Designing a nanobody against ribosomal protein uS15

The surface covered by this nanobody is a mostly helical face of small ribosomal subunit protein uS15, where a largely hydrophobic patch lies among charged side chains. The structures and binding effects described here are all computed predictions, not measurements.

Target sequence: MPLDAAVKKSIMAEYATSEGDTGSPEVQVAMLTQRIRDLTEHLKTHQHDHHSRRGLLLLVGQRRNLLKYMAKKDINRYRSIIERLGIRR

Starting nanobody: AVQLQASGGGFVQPGGSLRLSCAASGFPFALRYMGWFRQAPGKEREFVSAINGDGDSTYYADSVKGRFTISRDNSKNTVYLQMNSLRAEDTATYYCAAGKGKDVRDLDGYDYWGQGTQVTVSS

A model of the two together, with the target as the first chain:
């Protein structure tokens, strides 16, 4: 489920680590988290949409891998983003 | 522009129930934990309840545990507080707020605030 352009802009503005930041790990985790939450909400009312359910699982895996990369590179940035977004281990 | 519009307050007898709503706009609602705080006249604003972005972690002040239930509907950008078994000490203005950090119980963890809705519990 792709993100609306206005939503993308809002996420970049809030989670950017520097001006013009569109691709830092923090922005990417936030983007993935928004998509995951949108698909989760969609599936509450479209329980038989197995294509979207499969897409949700792929996004969860992508976010997990990115969070593992962040944790390896800078544990404090990892802790900060998971607390900020409310992501449970 | 960010807006948090709280509603659902009113007068209720002790033991009664109310459901508060807070409609949000202007920020990525699903990425934020949301909180309810309350302030009685002459008192400091105090934590009531909070819920994380996907709704699977909830937090309550000890004084409201078992009586209040927080929930959210990310498709409507709305957070709710179901208040049951209301007591006179629950009388306050209730504020919703959007979180920005890790400490869901701390006022300083919230950067967007609603204008509040009044709850009055009296016999």
């Amino acid at each position: 489920m792709p993100l609306d352009a206005a939503v993308k802009k809002s996420i970049m503005a809030e989670y950017a680590t520097s001006e013009g930041d569109t691709g830092s790990p923090e922005v990417q985790v936030a983007m993935l988290t928004q998509r995951i939450r949108d698909l989760t909400e969609h599936l509450k009312t479209h329980q038989h949409d197995h294509h979207s359910r499969r897409g949700l699982l792929l996004l969860v895996g992508q976010r997990r891998n990115l969070l593992k990369y962040m944790a390896k590179k800078d544990i404090n940035r990892y802790r900060s983003i998971i607390e900020r977004l409310g992501i449970r281990r | 522009a960010v807006q948090l519009q709280a509603s659902g307050g009113g007068f209720v007898q002790p033991g009664g129930s109310l459901r508060l709503s807070c409609a949000a706009s202007g920020f990525p609602f699903a990425l934020r934990y949301m909180g309810w705080f309350r302030q009685a006249p002459g008192k400091e604003r105090e934590f009531v309840s909070a819920i994380n972005g996907d709704g699977d972690s909830t937090y309550y002040a000890d004084s409201v545990k078992g009586r209040f239930t927080i929930s959210r509907d990310n498709s409507k950008n709305t957070v709710y507080l179901q208040m049951n078994s209301l007591r006179a000490e629950d009388t306050a203005t209730y504020y919703c707020a959007a979180g920005k950090g890790k400490d869901v119980r701390d006022l300083d963890g919230y950067d967007y605030w609603g204008q509040g809705t009044q709850v009055t519990v009296s016999s």

Residues are numbered sequentially along each chain, not by an antibody scheme. At the start, the binder's CDR1 loop lies over the patch around target I11, Y15 and L85, while CDR2 reaches target R37 and R88. Each step makes one change to the incumbent, the best design so far.

Step 1. G53->T adds a branched side chain in CDR2, where the binder's glycine only grazes target R37. The binder with this change should bind the target less avidly than the incumbent. No reliable bound arrangement emerges, perhaps because threonine suits the loop's shape poorly. Glycine stays.

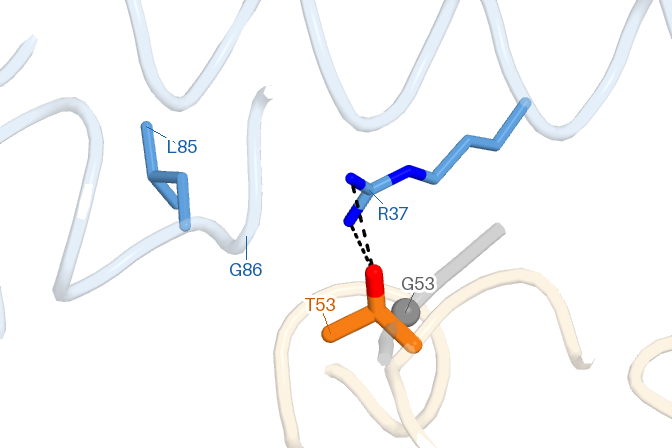
G53->T is shown with target R37, L85 and G86, with the old residue in gray, the new in orange and the target's in blue. The close-ups each come from a single predicted structure, whose polar contacts are dashed; the description keeps to bonds found in a majority of the models.

Step 2. D54->I replaces a CDR2 aspartate that rests against target R37 and forms a salt bridge with it. With isoleucine in place, the binder is predicted to underperform the incumbent, and its position on the target is uncertain. A hydrocarbon side chain cannot pair with arginine's charge, which probably explains the loss. Aspartate is retained.

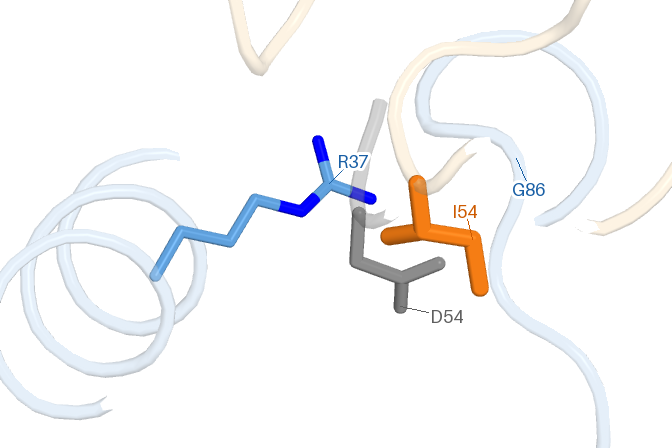
D54->I is shown with target R37 and G86.

Step 3. G53->P returns to the binder glycine that brushes target R37. This variant is predicted to be a stronger binder and becomes the incumbent. Proline packs against target R37, while binder D54 gives up its own packing there. Unlike threonine, proline closes a ring onto the backbone, so it may hold the loop in a useful turn while supplying a compact contact surface.

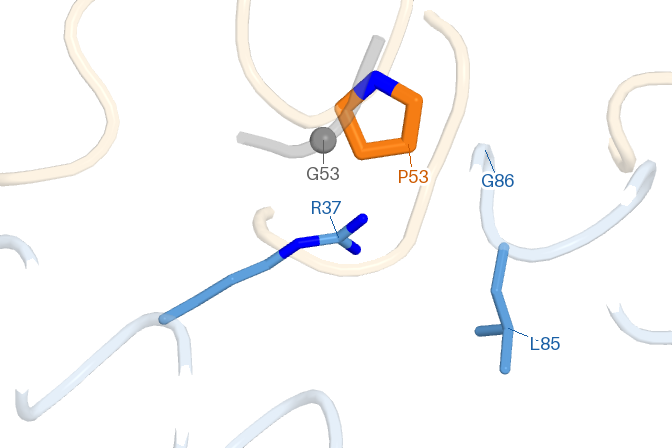
G53->P is shown with target R37, L85 and G86.

Step 4. D56->N neutralizes a CDR2 aspartate that, in the incumbent, forms a salt bridge with target R88. The computed call is worse, so aspartate stays. Asparagine hardly reaches the arginine, and binder P28 loses its contact with target E14. Since the two side chains are nearly the same size, the missing charge is the likely cause.

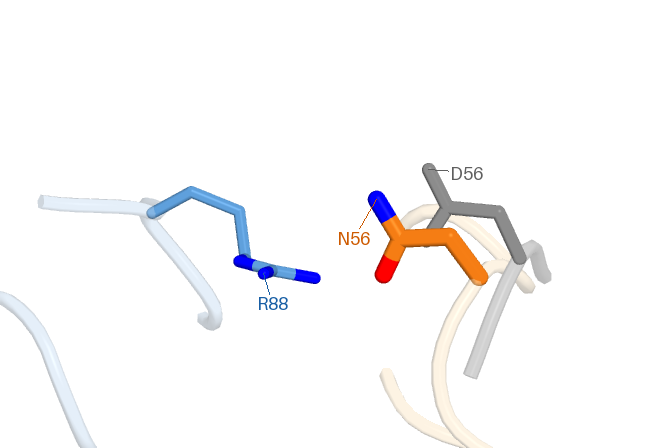
D56->N is shown beside target R88.

Step 5. R32->G removes the CDR1 side chain that forms a salt bridge with target E14. In this variant, predicted recognition of the target is far poorer, and no convincing complex forms. Losing the charge pair and loosening the backbone could both contribute. Arginine is kept.

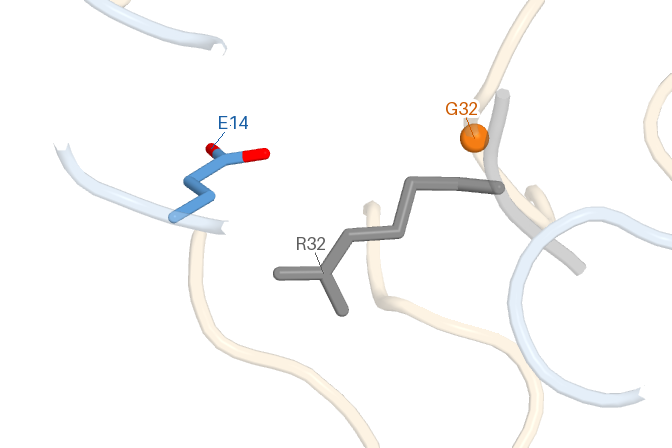
R32->G is shown beside target E14.

Step 6. K102->Y puts an aromatic ring in CDR3, where lysine lies against target E83. The binder with tyrosine should bind far less avidly than the incumbent, so lysine remains. The variant cannot be placed with confidence. A flexible, positive side chain may suit this acidic neighbor better, although the modelled lysine contact is not a salt bridge.

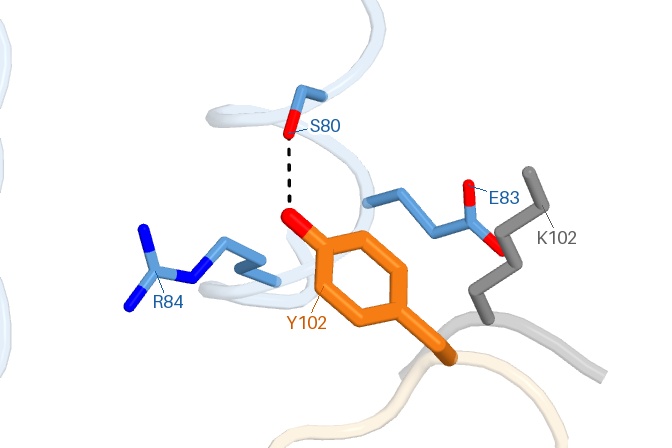
K102->Y is shown with target S80, E83 and R84.

Step 7. P53->D exchanges the binder proline lying against target R37 for an acid. With aspartate in place, the binder is expected to fall far short of the incumbent, and its docking is unresolved. An opposite charge near an arginine is no guarantee of a gain: proline's shape and backbone restraint probably matter more here. Proline stays.

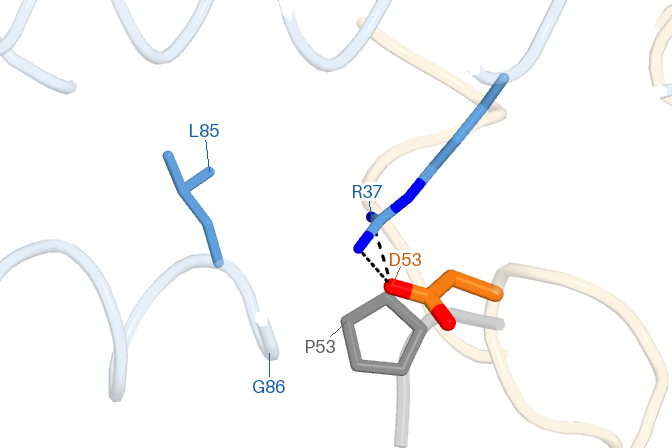
P53->D is shown with target R37, L85 and G86.

Step 8. Y112->H replaces a CDR3 tyrosine that hydrogen-bonds to target E14. The variant is modelled as about equally effective, and the incumbent stands. Histidine makes no lasting target contact, and binder K100 no longer sits near the like charge of target R84. Either the hydrogen bond is worth little or reduced repulsion offsets its loss.

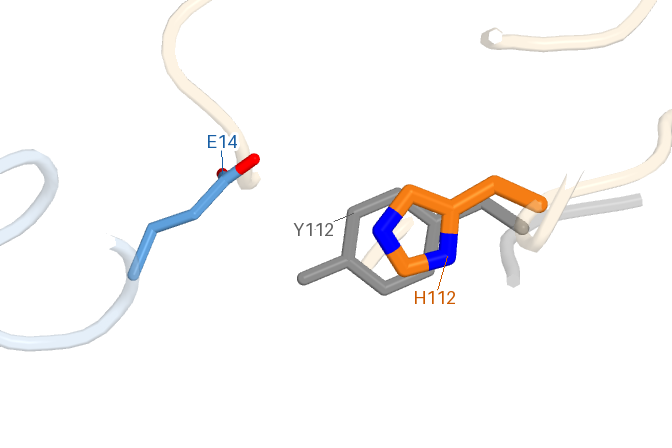
Y112->H is shown beside target E14.

Step 9. L31->Y enlarges the CDR1 leucine nestled among target I11, Y15, T33, Q34 and L85. The predicted call is far worse, with no dependable binding geometry. Tyrosine's long, flat ring and polar tip probably fit poorly in a hollow that accommodates leucine. The change is dropped.

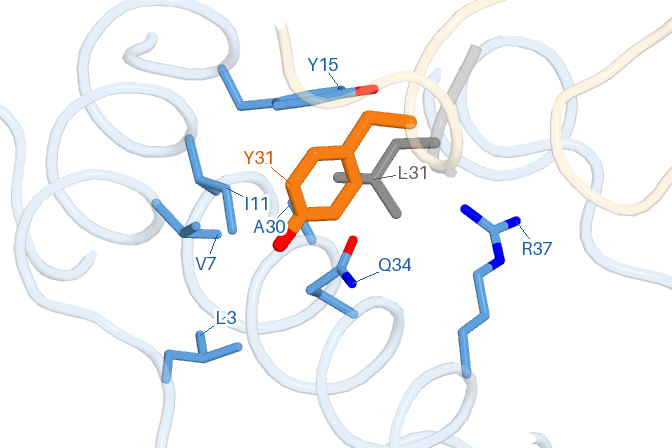
L31->Y is shown with target L3, V7, I11, Y15, A30, Q34 and R37.

Step 10. K100->A removes a positive charge in CDR3 that lies close to the positive target R84. Computed recognition of the target is far poorer, and the variant finds no clear placement. The contacts do not explain this, since removing a repulsion ought to help. Lysine, which is kept, may have a role in shaping the loop.

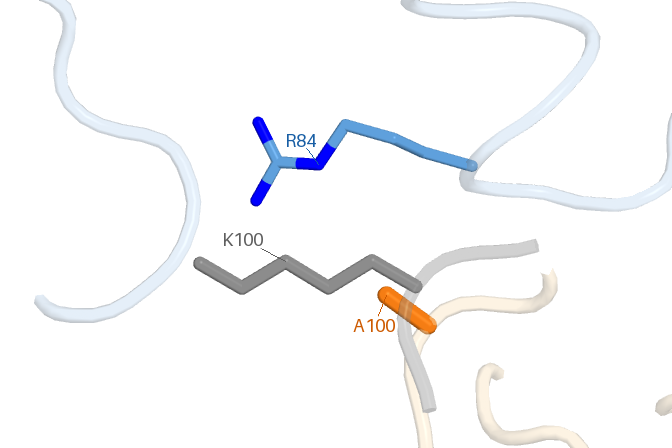
K100->A is shown beside target R84.

Step 11. P53->Y substitutes a large aromatic residue for the binder proline that meets target R37. This binder should bind far less avidly than the incumbent, and it yields no trustworthy complex. Threonine, aspartate and tyrosine all lose at this position, which suggests a need for proline's compact, constrained ring. Proline is again retained.

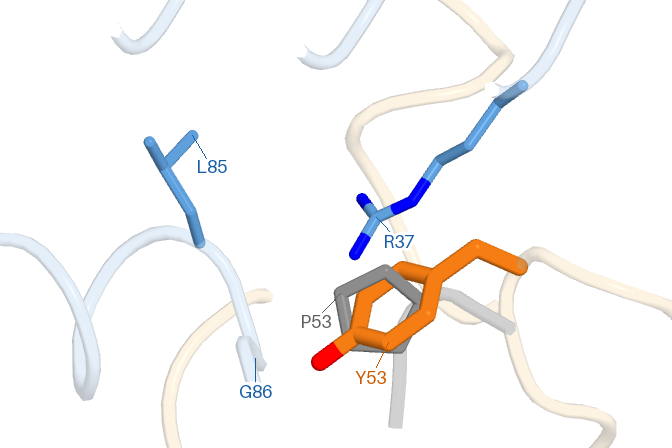
P53->Y is shown with target R37, L85 and G86.

Step 12. Y112->K places a positive side chain where the binder's tyrosine hydrogen-bonds to target E14. With lysine in place, the binder is predicted to outbind the incumbent and replaces it. Lysine forms a salt bridge with target E14, and the close approach of binder K100 to target R84 disappears. Histidine also removes that approach without a gain, so the new charge pair is the likelier cause.

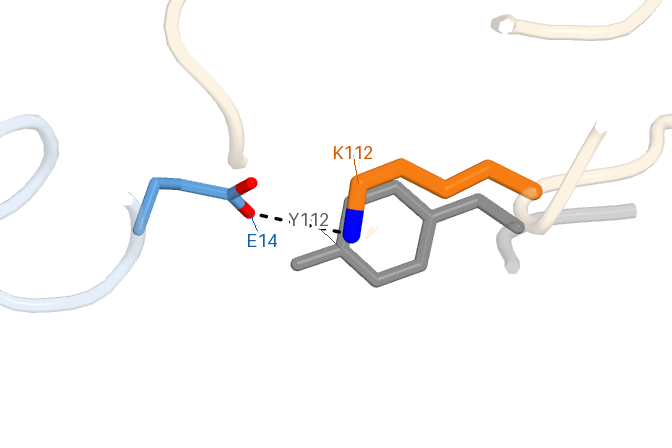
Y112->K is shown beside target E14.

Step 13. P28->Y alters the CDR1 proline that sits against target S10, I11 and E14. As a variant of the incumbent, it is predicted to be a much weaker binder, with no well-defined bound position. Tyrosine may be too bulky for this close approach to the helix, and the loop may also miss proline's rigidity. The incumbent stands.

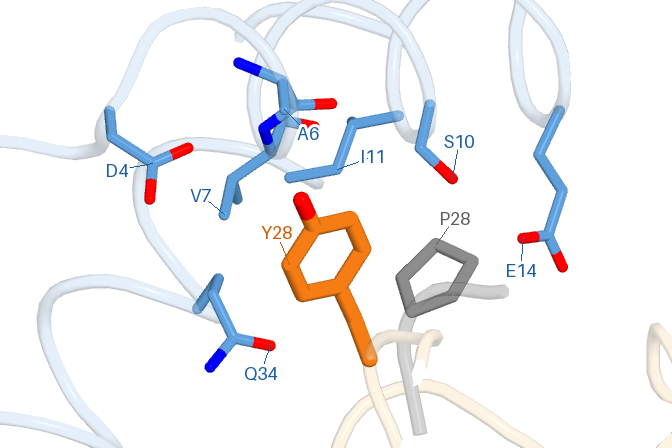
P28->Y is shown with target D4, A6, V7, S10, I11, E14 and Q34.

Step 14. N52->H changes a CDR2 asparagine that has no persistent contact with the target. The computed call is better, and histidine is carried forward. It packs against target G86 and R88, and hydrogen-bonds to both, in the glycine's case through the backbone. The larger polar ring seems to span a gap to this target loop that asparagine leaves open.

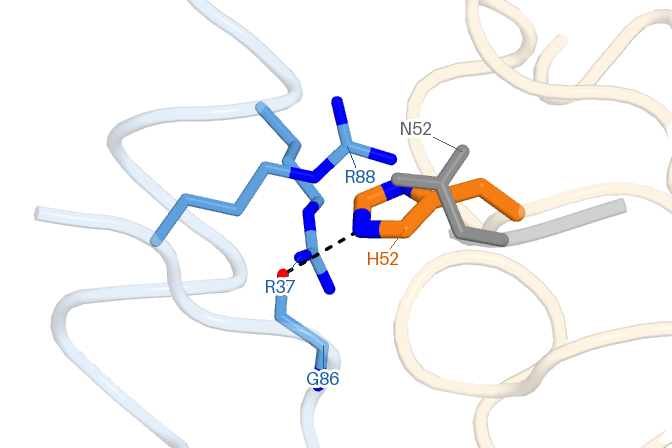
N52->H is shown with target R37, G86 and R88.

Step 15. L31->V shortens the binder leucine that contacts target I11, Y15, A30, T33, Q34 and L85. In the valine variant, predicted recognition is far poorer, and the mode of binding is uncertain. Valine is still hydrophobic, but it branches nearer the backbone and probably cannot reach as deep. Leucine stays.

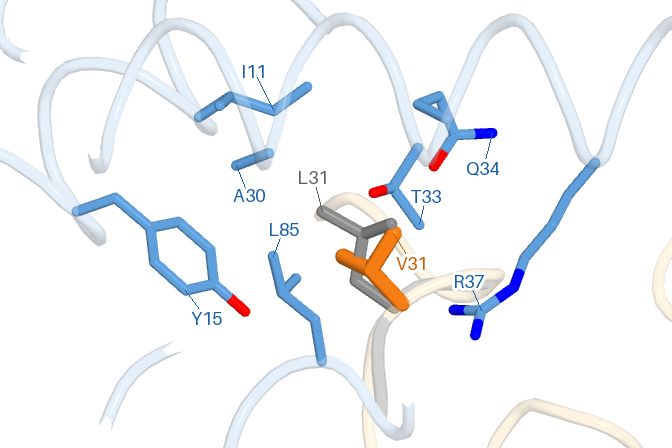
L31->V is shown with target I11, Y15, A30, T33, Q34, R37 and L85.

Step 16. L31->A trims the same binder leucine, seated in the same target hollow, to a methyl group. The binder with alanine should bind far less avidly than the incumbent, and it has no credible docked structure. Taken with tyrosine and valine, this suggests that the hollow selects for both size and shape. Leucine is kept.

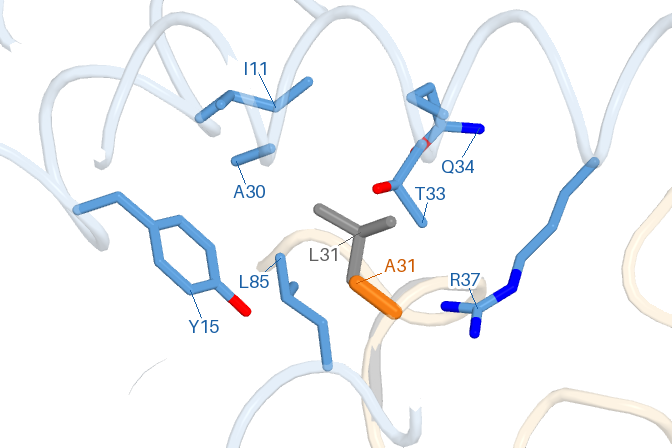
L31->A is laid onto the earlier design's pose, with target I11, Y15, A30, T33, Q34, R37 and L85.

The best design overall carries N52->H + G53->P + Y112->K. It is predicted to bind far better than the starting nanobody, although confidence in its modelled interface is only moderate.

Final nanobody: AVQLQASGGGFVQPGGSLRLSCAASGFPFALRYMGWFRQAPGKEREFVSAIHPDGDSTYYADSVKGRFTISRDNSKNTVYLQMNSLRAEDTATYYCAAGKGKDVRDLDGYDKWGQGTQVTVSS

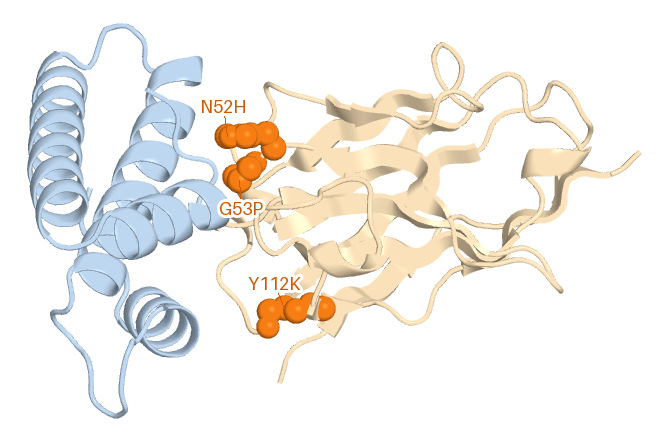
The whole final complex is shown with the target in pale blue, the binder in pale orange and the side chains that differ from the start as orange spheres.

What does this target want from a binder? The predictions favor a closely fitted nonpolar center supplied by CDR1, with binder L31 in the hollow around target I11, Y15 and L85, and a compact P28 against the neighboring helix. Around that center they favor complementary charges: binder R32 and K112 both pair with target E14, binder D54 with target R37, and binder D56 with target R88. In CDR2 they also favor a rigid proline at 53 against target R37, and a hydrogen-bonding histidine at 52 that reaches target G86 and R88.

The same predictions argue against enlarging or shrinking binder L31, replacing either of these prolines, or neutralizing the salt bridges. They also favor keeping binder K100 and K102, whose importance is greater than their visible contacts suggest.